Mutational analysis of a nanobody designed against the DOC2A C2 domain

The target is a C2 domain of human double C2-like domain-containing protein alpha (DOC2A).

Target sequence: ERGRILLSLSYSSRRRGLLVGILRCAHLAAMDVNGYSDPYVKTYLRPDVDKKSKHKTCVKKKTLNPEFNEEFFYEIELSTLATKTLEVTVWDYDIGKSNDFIGGVSLGPGARGEARKHWSDCLQQPDAALERWH

Starting nanobody, numbered sequentially along the chain: QVQLQESGGGLVQPGGSLRLSCAASGFPIDDYAMSWVRQAPGEGREWVSRILAATGSTYYADSVKGRFTIARDNVKNTLYLLMDSLKSDDTAVYYCARNRPTGGRSTDFDYWGQGTQVTVSS

This is the structural model for those sequences.
């Protein structure tokens, strides 16, 4: 079974920005010989014109089913957000080496399937917290 | 202008219960993830519990799971920590902290209360 990630999206009209919840992953690919990974998640909001949209979760050690339960905030007007793509990527942390890519999803106007639906639902329902697997 | 003020600490017997409160001013309590963090004498600070802004989902350190409950009251703008089945190891100063909204790690906090003492002793 393919790895999946549980994400929350909520546009806060009061704060004028997007709250992104990185809740947990399930069934991630193992990146070492013992059948484990040390996963963490990065997010970007693209185009990243100010180069300030990067967020990272902490690293969870030795798990294919990490529970992060972290929340990031992007200050952005809703109309501008509609033109952006939220890039969510999962990585395996290695001390002293480049980290390995495990998987990812992009949410935005160019997305398909559940990623597209999650994005459009978020834009149409400000202040609702919407959790979906990807 | 942002202020966090804890109350409700005290002396309690092992197995007892306490409810801590954290009155927030200067921001709506449900705009930010909020945490309880404790510090025992001579120790570093230990994260205890968190409630997320958007979902209201709650998370706990293993040491308190099943015994502590974090909650918030958006009308009173107050964060709570309900502590049951208290043990001597729970003796600490308990701080209310607001999670930093942007940039750094999710365990970064930008505002702290002054703390309230909890002492579990027979």
């Amino acid at each position: 079974e393919r790895g999946r990630i549980l994400l929350s999206l909520s546009y806060s009209s009061r704060r004028r920005g997007l709250l992104v919840g990185i809740l947990r992953c399930a069934h991630l690919a193992a990146m070492d010989v013992n059948g484990y990974s040390d996963p963490y998640v990065k997010t970007y909001l693209r185009p990243d014109v100010d180069k300030k949209s990067k967020h990272k979760t902490c690293v969870k050690k030795k798990t294919l089913n990490p529970e992060f339960n972290e929340e990031f905030f992007y200050e952005i007007e809703l109309s501008t957000l509609a033109t952006k793509t939220l890039e969510v990527t999962v990585w395996d942390y290695d001390i002293g080496k480049s980290n390995d890519f495990i998987g990812g999803v992009s949410l935005g106007p160019g997305a398909r399937g559940e990623a597209r639906k999650h994005w459009s639902d978020c834009l149409q329902q400000p202040d609702a917290a919407l959790e979906r697997w990807h | 202008q942002v202020q966090l003020q804890e109350s409700g600490g005290g002396l309690v017997q092992p197995g007892g219960s306490l409810r801590l409160s954290c009155a927030a001013s200067g921001f709506p309590i449900d705009d930010y993830a909020m945490s309880w963090v404790r510090q025992a004498p001579g120790e570093g600070r230990e994260w205890v519990s968190r409630i997320l802004a958007a979902t209201g989902s709650t998370y706990y350190a293993d040491s308190v799971k099943g015994r502590f409950t974090i909650a918030r009251d958006n009308v009173k703008n107050t964060l709570y920590l309900l502590m049951d089945s208290l043990k001597s190891d729970d003796t600490a100063v308990y701080y209310c902290a607001r999670n930093r909204p942007t940039g750094g790690r999710s365990t970064d906090f930008d505002y702290w209360g002054q703390g309230t003492q909890v002492t579990v002793s027979s």

All structures and outcomes described here are computed predictions, and none has been measured experimentally.

The first variant, Tyr32Gly/Ala54Thr/Thr55Lys, is predicted to be damaging relative to the starting design, which serves as the template until a variant improves on it. In the template, binder Tyr32 in CDR1 rests against target Arg15, while Ala54 and Thr55 in CDR2 meet target Leu19 and Glu131, respectively. The variant cannot be placed reliably on the target, so loss of this packing is only a possible cause.

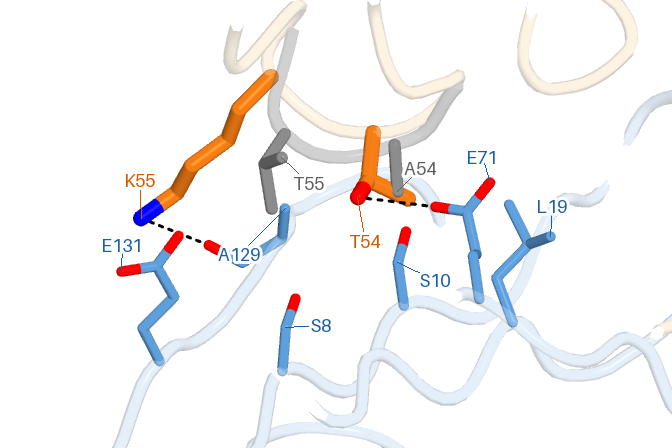
Ala54Thr and Thr55Lys near target Leu19, Glu71 and Glu131, with old side chains in gray, new ones in orange and target residues in blue. The close-ups each come from a single predicted structure, whose polar contacts are dashed; the description keeps to bonds found in a majority of the models.

Combining Asp31Glu, Leu52Met and Ser106Asp is predicted to be strongly damaging. Originally, binder Asp31 forms a salt bridge with target Arg14, binder Leu52 lies against target Asn69 and Glu71, and Ser106 in CDR3 hydrogen-bonds to target Glu70. No dependable complex emerges for the variant, and the mutations cannot be weighed separately.

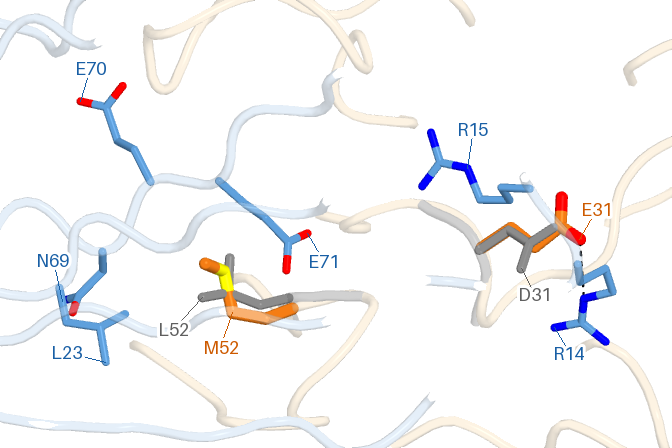
Leu52Met and Asp31Glu with target Arg14, Arg15, Asn69 and Glu71.

The Leu52Met/Thr55Ser/Pro101Val variant is predicted to be damaging. Binder Met52 extends its contacts to target Glu70, and Val101 in CDR3 settles against target Phe73. However, the smaller binder Ser55 only grazes target Glu131, binder Ala54 leaves target Leu19, and binder Ser106 loses its hydrogen bond to target Glu70. These losses may outweigh the added packing.

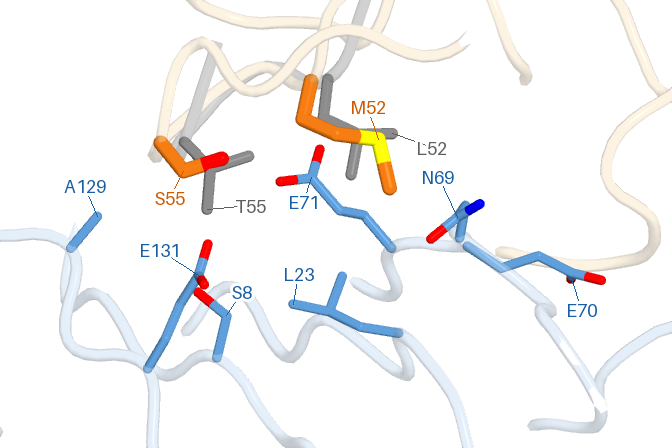
Leu52Met and Thr55Ser with target Asn69, Glu70, Glu71 and Glu131.

Together, Pro28Gln, Arg50Ala and Leu52Tyr are predicted to be severely damaging. In the template, binder Pro28 leans on target Arg14, and binder Arg50 brushes target Phe68 and Asn69. A tyrosine may fit poorly where binder Leu52 meets the target strand, but the variant's placement is too uncertain to confirm this.

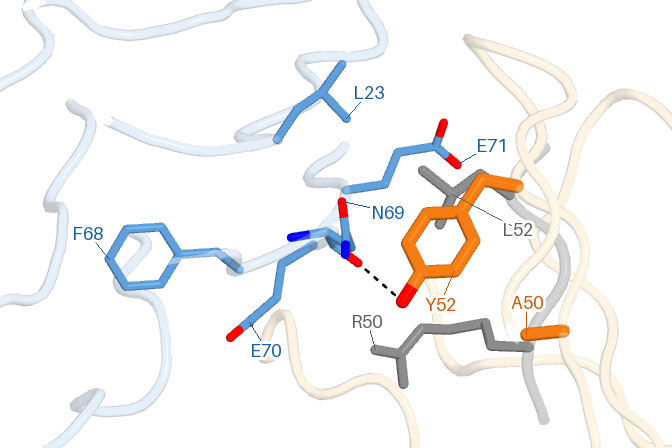
Leu52Tyr and Arg50Ala beside target Phe68, Asn69 and Glu71.

A slight advantage is predicted for Asn99Val/Pro101Val/Ser106Asp, which becomes the template. Binder Val101 packs against target Phe73, which the proline scarcely reaches, while position 99 makes no lasting target contact before or after. Binder Asp106 gives up the serine's hydrogen bond to target Glu70, so the new hydrophobic contact may be offsetting a loss.

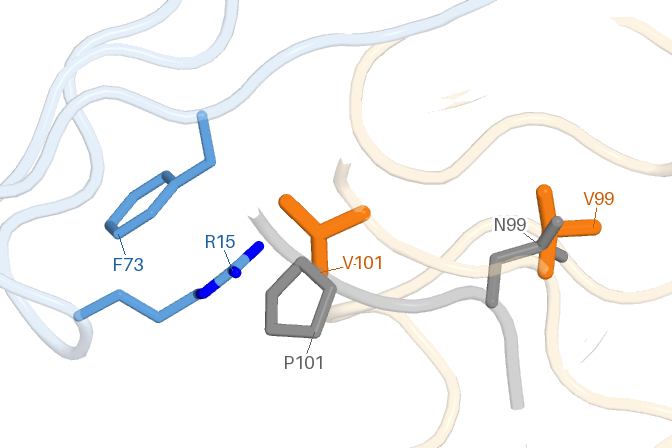
Pro101Val and Asn99Val with target Arg15 and Phe73.

On this template, Ala54Lys with Gly103Val is predicted to be strongly damaging. Binder Ala54 normally touches target Leu19 and makes a backbone hydrogen bond to target Glu71, while binder Gly103 skims target Glu70 to Phe72. The variant has no reliable binding geometry, perhaps because one or both sites lack room for a larger side chain.

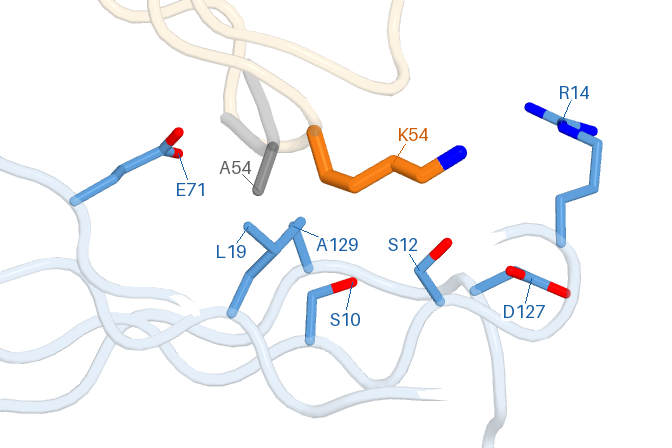
Ala54Lys among target Ser10, Ser12, Leu19 and Glu71.

Pro28Thr/Leu52Phe/Gly104Arg is likewise predicted to be highly damaging. It replaces the binder proline against target Arg14, puts a ring where the leucine meets target Asn69 and Glu71, and enlarges a glycine near target Cys58 and Glu70. Crowding is plausible, although the new contacts cannot be established.

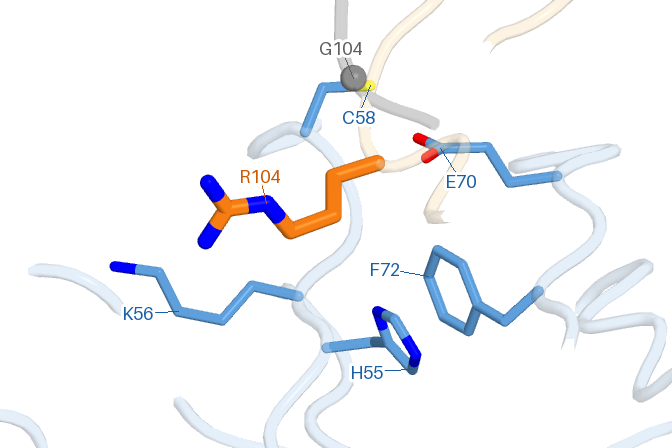
Gly104Arg near target Lys56, Cys58 and Glu70.

For Asp31Glu/Leu52Met/Ala54Phe, the predicted effect is severely damaging. The mutated positions ordinarily engage target Arg14, Arg15, Leu19, Asn69 and Glu71, and the variant finds no convincing arrangement. This fits a size limit at binder position 54, though the accompanying mutations also appear together in an earlier damaging variant.

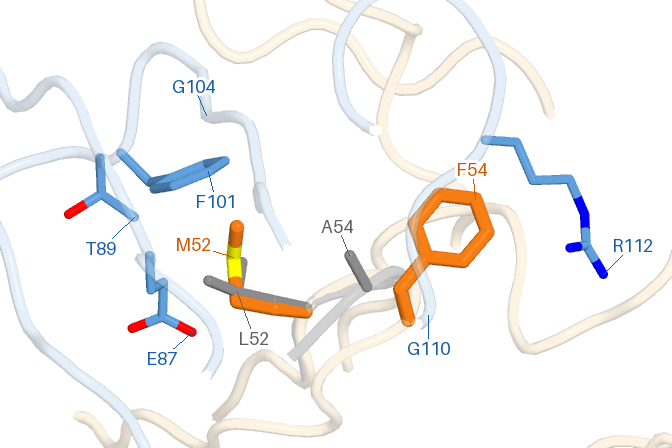
Leu52Met and Ala54Phe, with the old binder overlaid on the new pose, near target Glu87, Thr89, Phe101 and Arg112.

Pairing Pro28Gln with Leu52Asn is predicted to be damaging. Binder Gln28 still contacts target Arg14, but the polar Asn52 keeps only target Glu71 and no longer covers target Asn69. Hydrogen bonds from binder Ala54 to target Glu71 and from binder Tyr59 to target Asn69 also disappear, suggesting that leucine helps seat CDR2 along this strand.

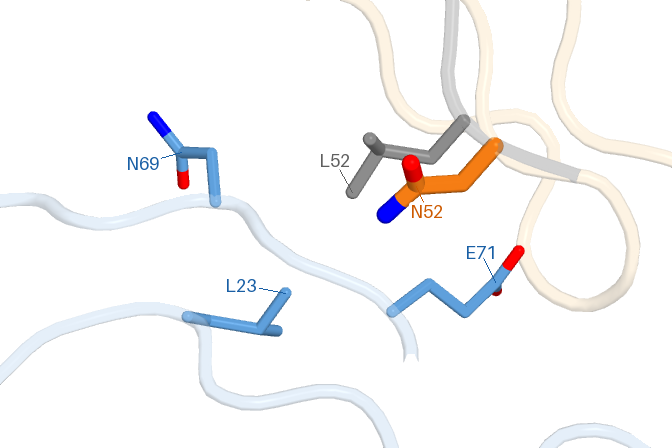
Leu52Asn with target Leu23, Asn69 and Glu71.

Val101Ser together with the reversion Asp106Ser is predicted to be advantageous, and both enter the template alongside Val99. Binder Ser101 trades packing against target Phe73 for a backbone-to-backbone hydrogen bond with it, and also bonds to target Arg15. Binder Ser106 regains its hydrogen bond to target Glu70 and touches target Phe72. A neutral hydroxyl probably suits this acidic neighbor better than a carboxylate does, though neither mutation is tested alone.

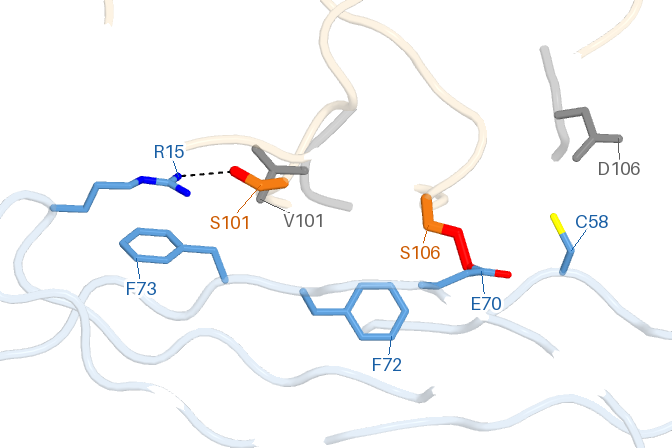
Val101Ser and Asp106Ser with target Arg15, Glu70, Phe72 and Phe73.

The combination Pro28Arg/Asp31Thr/Ser106Asp is predicted to be slightly damaging. Binder Arg28 keeps contact with target Arg14 but brings a like charge close to it, and the salt bridges from binder positions 30 and 31 are lost. Binder Asp106 again disengages from target Glu70. Binder Thr31 retains packing and the backbone hydrogen bond to target Arg15, which may limit the cost.

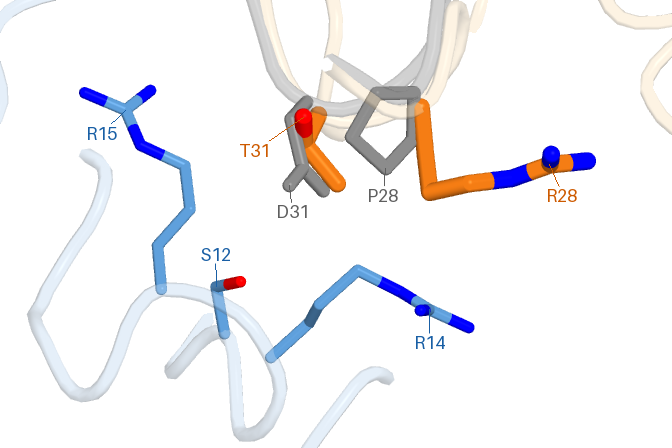
Asp31Thr and Pro28Arg beside target Ser12, Arg14 and Arg15.

Introducing Ala33His, Arg105Asp and Ser106Asn is predicted to be strongly damaging. Binder Ala33 and Arg105 have only glancing contacts with target Glu71 and Lys56, respectively, whereas binder Ser106 bonds to target Glu70. The modelled complex is too uncertain to show which replacement matters.

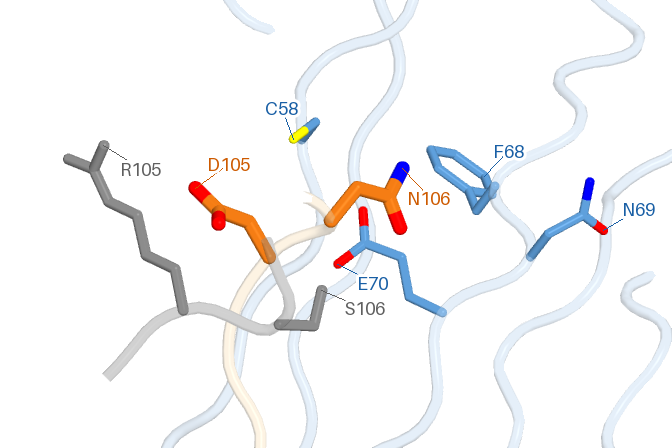
Ser106Asn and Arg105Asp, with the old binder overlaid on the new pose, near target Cys58, Phe68, Asn69 and Glu70.

Tyr59Ser/Arg100Gln/Asp108Ser is predicted to be highly advantageous and becomes the template. Binder Ser59 preserves the tyrosine's hydrogen bond and packing with target Asn69, while positions 100 and 108 remain without stable target contacts. Elsewhere, binder Ser57 gains a hydrogen bond to target Asn69, and binder Leu52 and Asp31 add packing against target Glu70 and Arg14, respectively. The smaller residue 59 may let CDR2 sit closer, or the CDR3 mutations may reshape their loop, but their contributions cannot be separated.

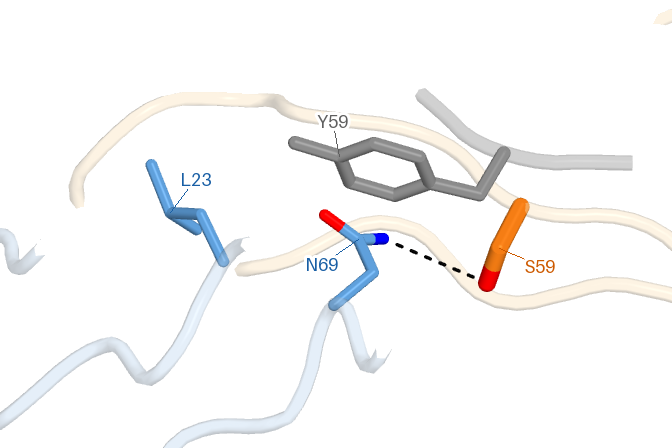
Tyr59Ser with target Leu23 and Asn69.

Against this template, Asp31Glu/Thr58Pro/Ser101Val is predicted to be damaging. Binder Glu31 keeps the salt bridge to target Arg14, and binder Pro58 gains a backbone hydrogen bond to target Asn69. Binder Ser101, however, now bonds through backbone to target His55 and rests on target Phe72, and valine maintains neither interaction. The nanobody shifts, separating binder Asp30 from target Arg14 and binder Ala54 from target Leu19.

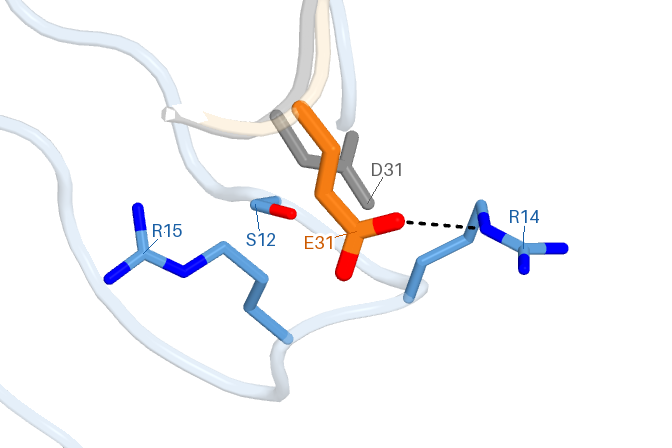
Asp31Glu beside target Ser12, Arg14 and Arg15.

A damaging effect is also predicted for Ala54Gly/Arg105Asp/Ser106Asp. Binder Gly54 keeps the backbone hydrogen bond to target Glu71 but lacks the methyl group that meets target Leu19. Replacing binder Arg105 removes a like charge near target Lys56, yet neither new aspartate holds a target contact, and the serine's bond to target Glu70 is lost.

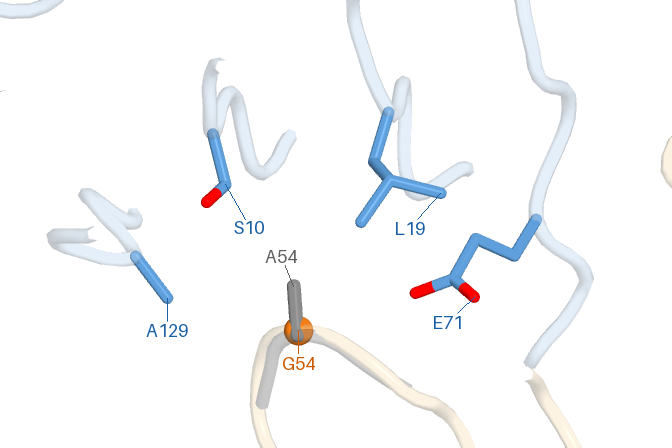
Ala54Gly with target Ser10, Leu19, Glu71 and Ala129.

Leu52Met/Ala54Gly/Arg105Asp is predicted to be severely damaging. Binder Met52 reaches further, to target Gly21 and Leu23, and binder Asp105 forms a salt bridge with target Lys56. However, binder Gly54 loses target Leu19, and the nanobody moves, giving up the Asp30 salt bridge and Asp31 packing at the target's Arg14 and Arg15 loop. The local gains appear to come at the expense of CDR1.

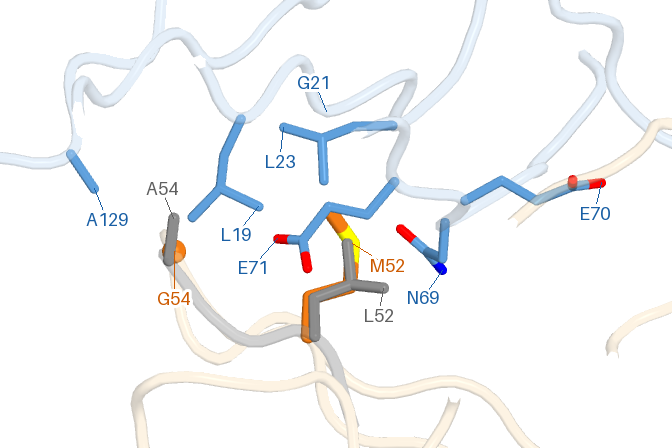
Leu52Met and Ala54Gly with target Leu19, Gly21, Leu23, Asn69 and Glu71.

The best design overall carries Tyr59Ser, Asn99Val, Arg100Gln, Pro101Ser and Asp108Ser, and is predicted to be far better than the start, with a confidently modelled interface.

Final sequence: QVQLQESGGGLVQPGGSLRLSCAASGFPIDDYAMSWVRQAPGEGREWVSRILAATGSTSYADSVKGRFTIARDNVKNTLYLLMDSLKSDDTAVYYCARVQSTGGRSTSFDYWGQGTQVTVSS

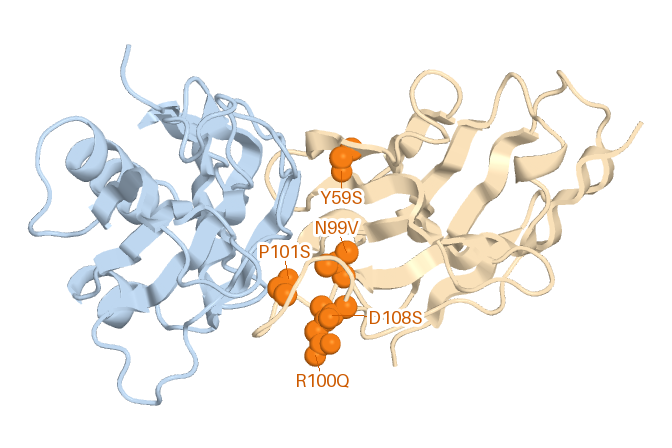
The whole final complex, with the target in pale blue, the binder in pale orange and side chains that differ from the start as orange spheres.

The predictions favor an acidic CDR1 facing target Arg14 and Arg15, with binder Asp30 and Asp31 supplying salt bridges and Pro28 and Tyr32 supplying packing. In CDR2, they favor Leu52 across target Asn69 to Glu71, a small Ala54 against target Leu19, and Thr55 against target Glu131. Binder Arg50, Ser57 and Ser59 add hydrogen bonds around target Asn69. In CDR3, small polar residues are preferred, with Ser101 beside target His55 and Phe72, and Ser106 beside target Glu70. Binder Val99, Gln100 and Ser108 accompany improvements, but any contribution they make is probably indirect.

The predictions argue against enlarging or removing the side chain of binder Ala54, replacing Leu52, making CDR1 less acidic, or placing aspartate at 105 or 106, although each inference rests on combined mutations. They favor keeping all three loops seated over gaining a local contact that displaces the rest of the interface.